Edits to a minibinder against a copper-binding protein

The target is a four-helix bundle copper-binding protein from Facklamia lactis.

Target sequence: MTKEALMEKVLKCKQACDHCFEMCLQEEDANAMVDCIRTDRECSEVCGMVLQLGNRDSVVFNEIVIACVKICKVCAEECEKHAEHHEHCKECAEACRECEAACETFLK

Starting binder sequence: GRLRRAAEVLQEVAEFLPATGYVEREPAFRRLYRDIREAIEEARRGTPDARRRVYRVARQALALLQVEFPGEPRGRELIALLEAVIAEESR

In silico complex, binder last:
């Protein structure tokens, strides 16, 4: 997998996490969604770092991609708990699983 | 009463959020900040939807603070205040 192909998946994941964060925060009982909101926020932040460091050949790029595998996995797991009733969570979980797989493939 | 107390806690949240710098940088924080200020104004004016708006915004504020500032002393204080006023909604 090329770095460019990875970055495309990471960008889509970041966008899905940002959207999911916004939509979960606007739920009628947003404090029931805190774990999903937290992982959306953290996943978006790590994805953003992958994008920034990927653009400059950072000496720690692979380390941030490793962190991205972890947070995408956790975020997907949290979003999947809400996917039946929340379309944005379903879409976010799917994007996170694709990003997790892309990060793992890149690191091989 | 309950609504006035909840609006007072929201005012403390509205004073805290700009100091974080996130209101300037983050759309979700900017939206919440605006919604808090509007809810406080509606509560002061006594509009028909003020109670529902205040408690909805309080729950949004609680969620955001628990995600972003659970380790910050002022954040923890505001989380506790929000939890208390939200618990009073149904009594």
């Amino acid at each position: 997998m090329t770095k460019e192909a990875l970055m495309e998946k990471v960008l889509k994941c970041k966008q899905a996490c940002d959207h999911c964060f916004e939509m979960c925060l606007q739920e009628e009982d947003a404090n029931a969604m805190v774990d999903c909101i937290r992982t959306d926020r953290e996943c978006s932040e790590v994805c953003g770092m992958v994008l920034q460091l990927g653009n400059r050949d950072s000496v720690v790029f692979n380390e941030i991609v490793i962190a991205c595998v972890k947070i995408c996995k956790v975020c997907a797991e949290e979003c999947e708990k809400h996917a039946e009733h929340h379309e944005h969570c379903k879409e976010c979980a799917e994007a996170c699983r694709e990003c997790e797989a892309a990060c793992e493939t890149f690191l091989k | 009463g309950r609504l006035r107390r909840a609006a007072e806690v929201l005012q403390e949240v509205a004073e805290f959020l700009p100091a974080t710098g996130y209101v300037e940088r983050e759309p979700a924080f900017r939206r919440l900040y605006r919604d808090i200020r509007e809810a406080i104004e509606e509560a002061r004016r006594g509009t028909p939807d003020a109670r529902r708006r205040v408690y909805r915004v309080a729950r949004q504020a609680l969620a955001l603070l628990q995600v972003e500032f659970p380790g910050e002393p002022r954040g923890r204080e505001l989380i506790a205040l929000l939890e208390a006023v939200i618990a009073e909604e149904s009594r």

All structures and binding changes described here are computer predictions, not laboratory measurements.

In which direction do the binder edits p.Val13Thr and p.Asp35Ser shift affinity for the target? Prediction: upward; affinity likely rises. These positions, in helices 1 and 2, make no lasting contact with the target before or after. Elsewhere, binder Ala63 now rests against target Val34, and binder Gln66 hydrogen-bonds to target Asn31, so any benefit is presumably indirect. This mutant becomes the parent sequence.

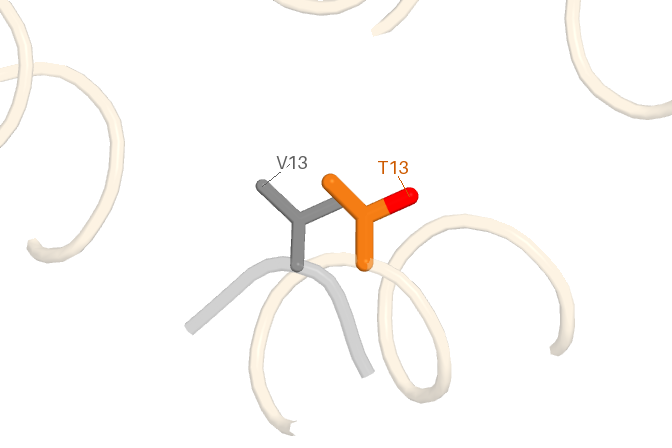
Binder edit p.Val13Thr, with the old side chain gray and the new one orange; target residues, blue in close-ups, are too distant to appear here. Dashes in these pictures mark polar contacts in a single prediction; a bond that most other predictions lack is treated as absent in the text.

If the binder carried p.Arg52Lys, p.Arg59Gln, p.Leu62His and p.Gln66Asp, all in helix 3, would binding get stronger? Prediction: no, it would weaken greatly. The binder loses the salt bridges from Arg52 to target Glu28 and from Arg59 to target Asp29, and its Ala63 loses contact with target Ala30 and Val34. New polar links form, including binder Asp66 to target Arg38, but apparently cannot compensate. The target's acidic loop seems to suit arginine's long, positively charged side chain.

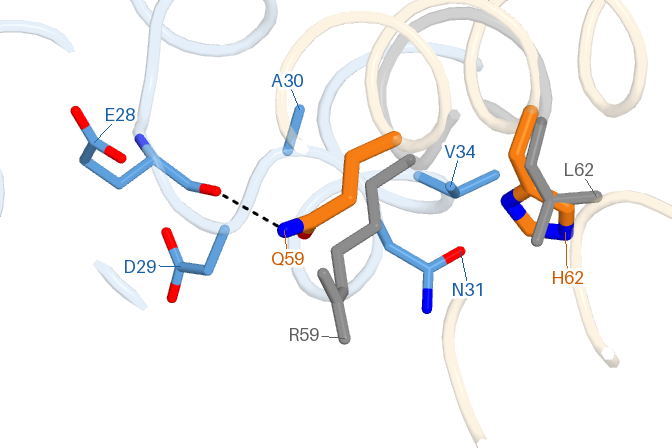
Binder edits p.Arg59Gln and p.Leu62His beside target Glu28, Asp29, Asn31 and Val34.

Does the p.Glu26Asp, p.Gln60Asn mutant bind more tightly than the parent sequence? Prediction: no; binding is weaker. Each side chain becomes one carbon shorter but keeps its partner: binder loop residue 26 still pairs with target Arg41, and binder residue 60, in helix 3, still hydrogen-bonds to the backbone of target Leu25. Shorter reach may shift the fit, since the contacts gained earlier by binder Ala63 and Gln66 disappear.

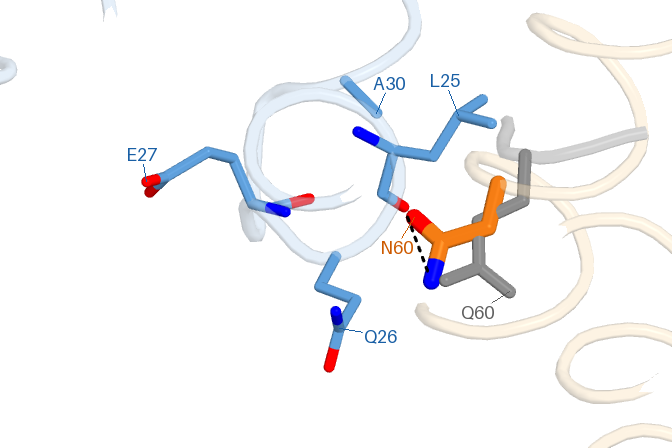
Binder edit p.Gln60Asn beside target Leu25, Gln26, Glu27 and Ala30.

Would p.Glu26Lys with p.Leu64Gln leave the binder binding any differently from the parent sequence? Prediction: yes, far more weakly. No reliable bound arrangement emerges. In the parent sequence, Glu26 pairs with target Arg41, while Leu64, in helix 3, lies against target Phe21 and Leu25. Lysine would bring like charges together and glutamine would put a polar group on a hydrophobic patch; either could be responsible.

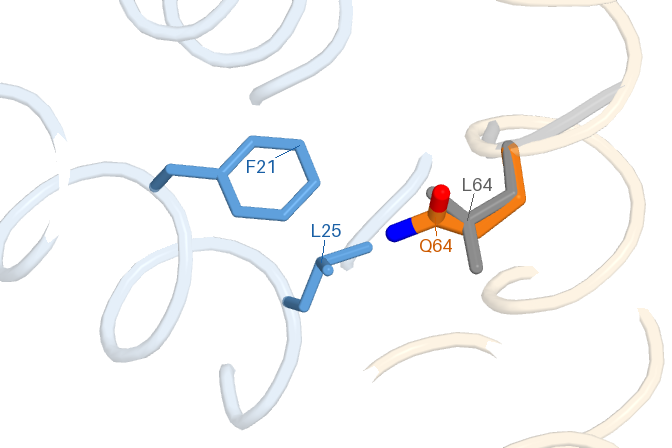
Binder edit p.Leu64Gln, overlaid on the parent sequence's pose, beside target Phe21 and Leu25.

Do p.Ala28Leu, p.Arg59Lys, p.Leu64Tyr and p.Val67Thr improve recognition of the target? Prediction: no, recognition worsens sharply. The binder cannot be placed with confidence. Its Ala28, in helix 2, and Leu64 both touched target Phe21, where larger side chains may not fit. Its Val67, in helix 3, nestled against target Ile37, Arg38 and Arg41, a spot that may disfavor threonine's hydroxyl. Lysine at binder position 59 keeps the charge that paired with target Asp29 but has less reach.

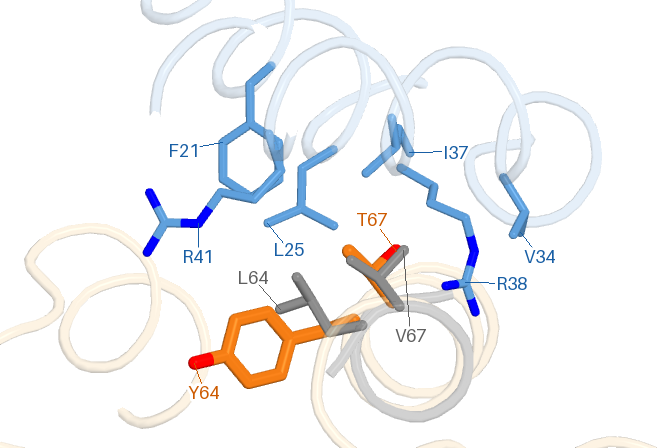
Binder edits p.Val67Thr and p.Leu64Tyr beside target Phe21, Leu25, Ile37, Arg38 and Arg41.

Which way does affinity move with p.Glu26Gln, p.Leu64Lys, p.Gln66Arg and p.Val67Glu? Prediction: downward; affinity likely drops steeply. The modelled complex is too uncertain to read. Binder position 26 gives up the charge that attracted target Arg41, while binder positions 64, 66 and 67 put charges where neutral side chains met target Leu25, Val34 and Ile37, respectively. Covering a charge with nonpolar surface costs it its surrounding water, which plausibly contributes.

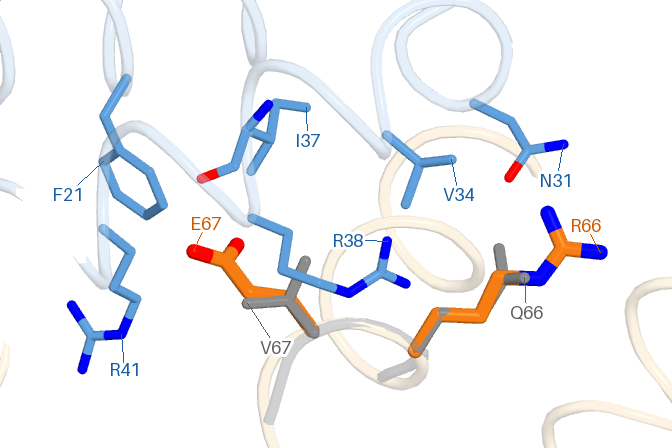
Binder edits p.Val67Glu and p.Gln66Arg, overlaid on the parent sequence's pose, near target Asn31, Val34, Ile37, Arg38 and Arg41.

If the binder carried p.Arg51Ala and p.Arg56Met in helix 3, would binding strengthen? Prediction: yes, it would get stronger. Binder position 51 stays clear of the target. Binder Arg56 hydrogen-bonded to the backbone of target Gln26, whereas Met56 lies against target Glu28. Binder Gln60 takes over that backbone bond, leaving target Leu25, and binder Arg59 bonds to the backbone of target Glu28. Flexible, uncharged methionine may help its neighbors settle against this loop, although the edits are not tested separately. Both enter the parent sequence.

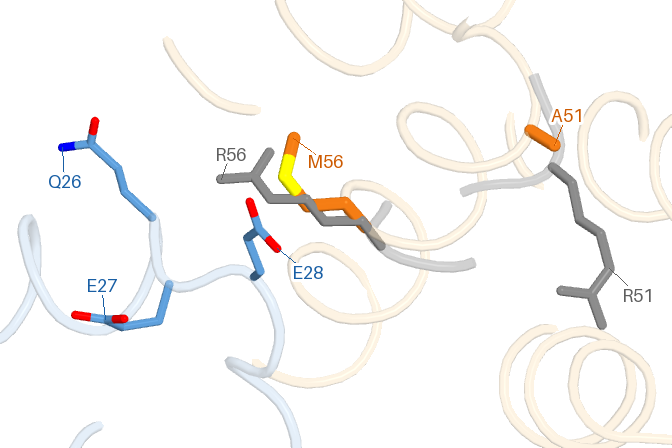
Binder edits p.Arg56Met and p.Arg51Ala, with target Gln26, Glu27 and Glu28.

Is the p.Pro27Ser, p.Arg91Ser mutant a tighter binder than the parent sequence? Prediction: no, binding is essentially unchanged. Binder Pro27, in helix 2, only grazed target Glu22, and serine's hydroxyl now hydrogen-bonds to it. The binder's terminal residue 91 remains outside the interface. A new hydrogen bond need not pay off, perhaps because water serves these groups equally well. The parent sequence stays as it is.

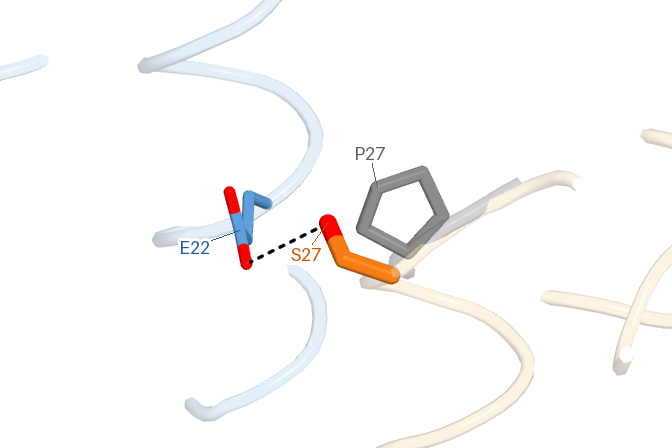
Binder edit p.Pro27Ser beside target Glu22.

Would p.Val9Leu, p.Arg25Asp, p.Glu26Ser and p.Met56Arg make any difference to binding? Prediction: yes, the mutant binds much more weakly. Binder positions 9 and 25 lie outside the interface. Binder Ser26, short and neutral, cannot keep the salt bridge to target Arg41. Binder Arg56 and Arg59 gain salt bridges to target Glu28, yet binder Gln60 loses contacts with target Gln26 and Glu27. Extra charge pairs do not appear to offset these losses.

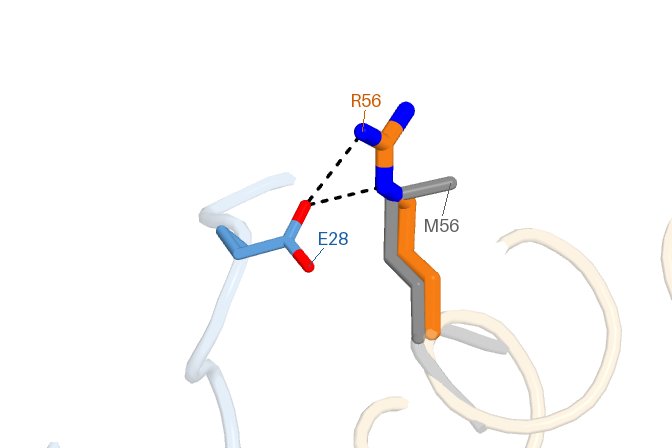
Binder edit p.Met56Arg beside target Glu28.

Does p.Phe29His with p.Met56Arg confer improved recognition? Prediction: no, recognition becomes much worse. Binder residue 29, in helix 2, only brushes target Arg41 in either form. Binder Arg56 touches target Glu28, this time without a salt bridge, and binder Gln60 loses contacts with target Gln26, Glu27 and Ala30. Since Gln60 suffers both times arginine returns, position 56 may influence how it sits, though histidine could also disturb the binder's own packing.

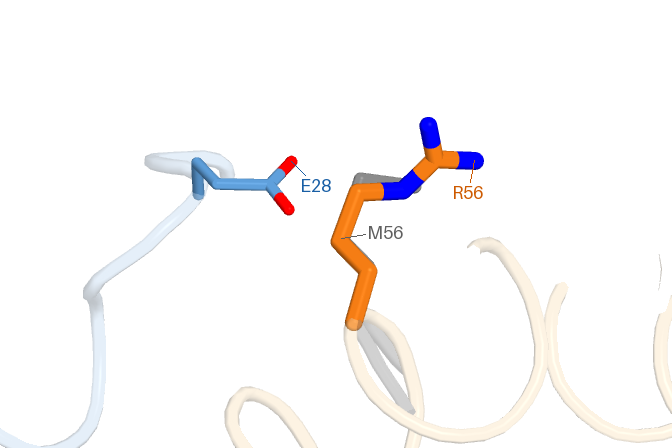
Binder edit p.Met56Arg and the nearby target Glu28.

In which direction do p.Thr13Val and p.Tyr22Glu shift affinity? Prediction: neither direction; affinity is likely unchanged. Binder position 13 still has no target partner. Binder Tyr22, in a loop, only skimmed target Arg41, and glutamate forms no lasting contact despite its complementary charge. Threonine at binder position 13 therefore looks dispensable, at least in this combination. Neither edit is kept.

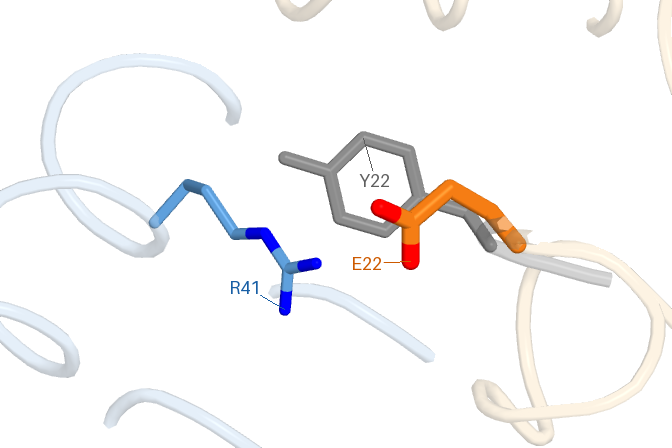
Binder edit p.Tyr22Glu near target Arg41.

With p.Glu26Asp and p.Leu64Lys, would binding get stronger? Prediction: no, it would weaken drastically. No trustworthy binding mode is found. Binder Asp26 kept the salt bridge to target Arg41 in an earlier, less impaired mutant, so suspicion falls mainly on binder Lys64. Its charge replaces leucine's hydrophobic contact with target Phe21 and Leu25.

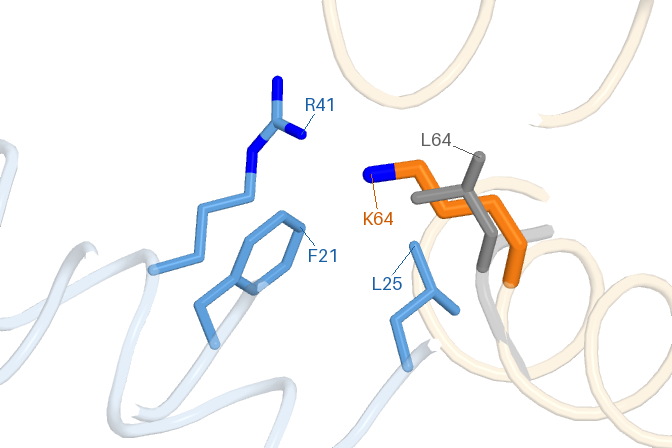
Binder edit p.Leu64Lys with target Phe21, Leu25 and Arg41.

Does the p.Met56Phe, p.Gln60Met mutant bind more tightly than the parent sequence? Prediction: no; binding is far weaker. Binder Phe56 spreads across target Gln26 and Glu28, but binder Met60 makes only glancing contact with target Leu25. Lacking glutamine's amide, it cannot hydrogen-bond to the backbone of target Gln26 and Glu27, and binder Arg59 also loses its bond to the backbone of target Glu28. Added hydrophobic bulk seems a poor substitute for polar partners along this loop.

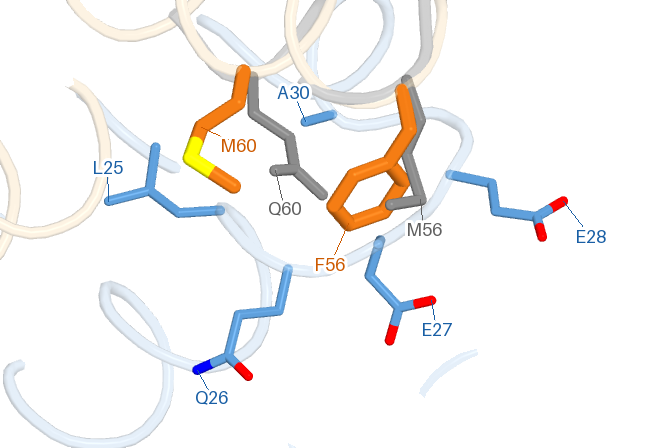
Binder edits p.Gln60Met and p.Met56Phe beside target Leu25, Gln26, Glu27, Glu28 and Ala30.

Would p.Glu26Arg, p.Ala28Ser, p.Ala63Arg and p.Gln66Lys change binding? Prediction: yes, it becomes far weaker. The binder's placement is unresolved, so only the old contacts offer clues. Binder Arg26 would face the like charge of target Arg41, and binder Ser28 would bring a hydroxyl to target Phe21. In helix 3, arginine may be too large where binder Ala63 met target Ala30, and binder Lys66 would add charge beside target Val34.

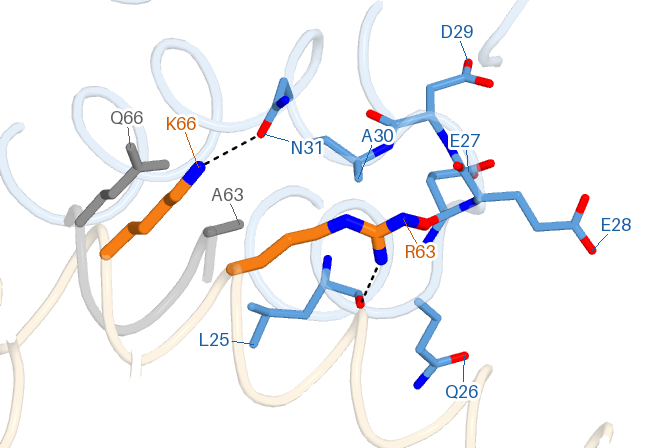
Binder edits p.Ala63Arg and p.Gln66Lys beside the target stretch from Leu25 to Asn31.

Do p.Pro18Leu, p.Pro27Ser, p.Gly75Ala and p.Arg91Ser improve recognition? Prediction: yes, recognition improves. Binder Ser27 again hydrogen-bonds to target Glu22, while binder Arg59 loses its salt bridge to target Asp29. The two serine edits made no clear difference as a pair, so the gain appears to need Leu18, Ala75 or both, in binder helices 1 and 4. Neither touches the target, so contacts do not explain the result; replacing proline and glycine may steady those helices. All four edits join the parent sequence.

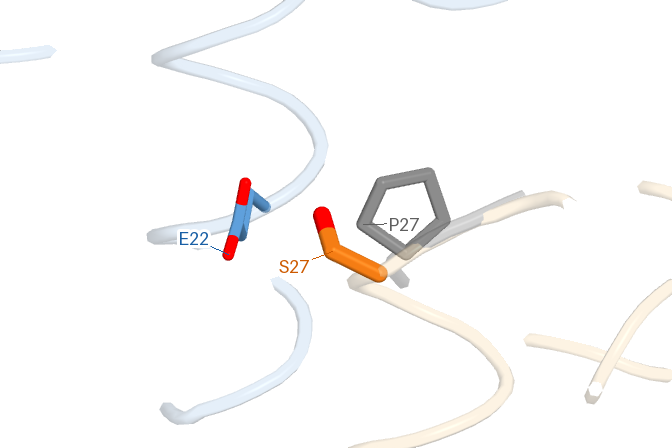
Binder edit p.Pro27Ser and the nearby target Glu22.

Which way do p.Ala28Ile, p.Arg52Ala, p.Arg59Asn and p.Gln60Leu move affinity? Prediction: downward; affinity likely falls a long way. No dependable complex is obtained. The edits remove binder Arg52, which paired with target Glu28, and binder Arg59 and Gln60, which hydrogen-bonded to the target backbone from Gln26 to Glu28. Isoleucine may also crowd the spot where binder Ala28 met target Phe21 and Glu22. The individual costs cannot be separated.

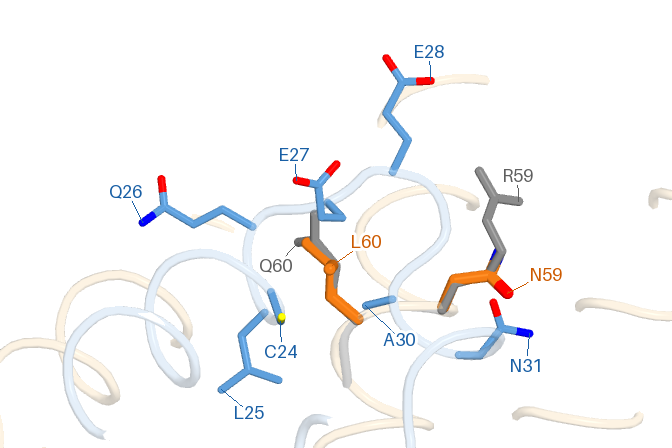
Binder edits p.Gln60Leu and p.Arg59Asn, overlaid on the parent sequence's pose, beside target Leu25, Gln26, Glu27, Glu28 and Asn31.

If the binder carried p.Arg31Asn, p.Met56Tyr, p.Gln60Leu and p.Glu68Asp, would binding get stronger? Prediction: no, it would weaken severely. How the partners would meet is left uncertain. Asparagine cannot reproduce the salt bridge from binder Arg31, in helix 2, to target Glu22, and aspartate shortens the reach of binder residue 68, in helix 3, toward target Arg41. Binder positions 56 and 60 again combine an aromatic ring with a side chain unable to hydrogen-bond, which may suit the target's loop poorly.

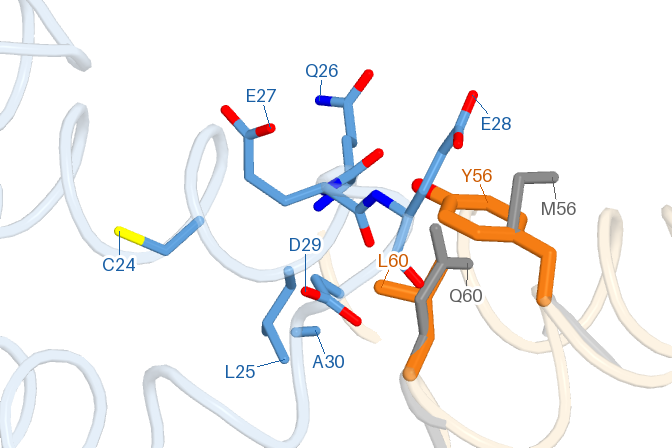
Binder edits p.Gln60Leu and p.Met56Tyr, overlaid on the parent sequence's pose, beside the target stretch from Cys24 to Ala30.

The best design overall carries p.Val13Thr, p.Pro18Leu, p.Pro27Ser, p.Asp35Ser, p.Arg51Ala, p.Arg56Met, p.Gly75Ala and p.Arg91Ser. It is predicted to bind far better than the starting binder, with a confidently modelled interface.

Final binder sequence: GRLRRAAEVLQETAEFLLATGYVERESAFRRLYRSIREAIEEARRGTPDAARRVYMVARQALALLQVEFPGEPRARELIALLEAVIAEESS

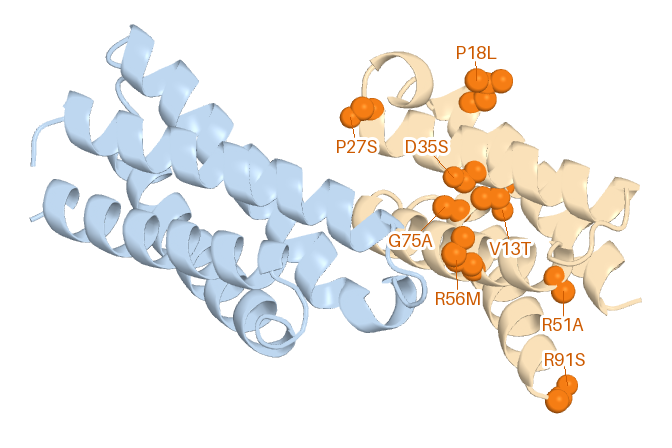
The final complex, with the target pale blue, the binder pale orange and side chains that differ from the start shown as orange spheres.

What, then, does this target want from a binder? Against its helices, the predictions favor modestly sized nonpolar side chains: binder Leu64 on target Leu25, Val67 on target Ile37, Arg38 and Arg41, and small alanines at binder positions 28 and 63 on target Phe21 and Ala30. Binder Gln66 provides an uncharged neighbor for target Val34.

Along the target's acidic loop, they favor binder Gln60 and Arg59 as hydrogen-bond donors to the backbone, with binder Arg52 pairing with target Glu28 and binder Met56 lying against it. They also favor keeping complementary charges elsewhere: binder Glu26 and Glu68 for target Arg41, and binder Arg31 for target Glu22. Away from the interface, helix-friendly replacements for proline and glycine are worth trying.

The predictions argue against polar, charged or aromatic replacements for binder Leu64, polar or charged ones for Val67, enlarging the contacting alanines, losing the negative charge at position 26, and shortening Gln60 or making it hydrophobic. Because every mutant combines edits, these preferences are inferences from recurring patterns, and an added salt bridge or hydrogen bond is no guarantee of better predicted binding.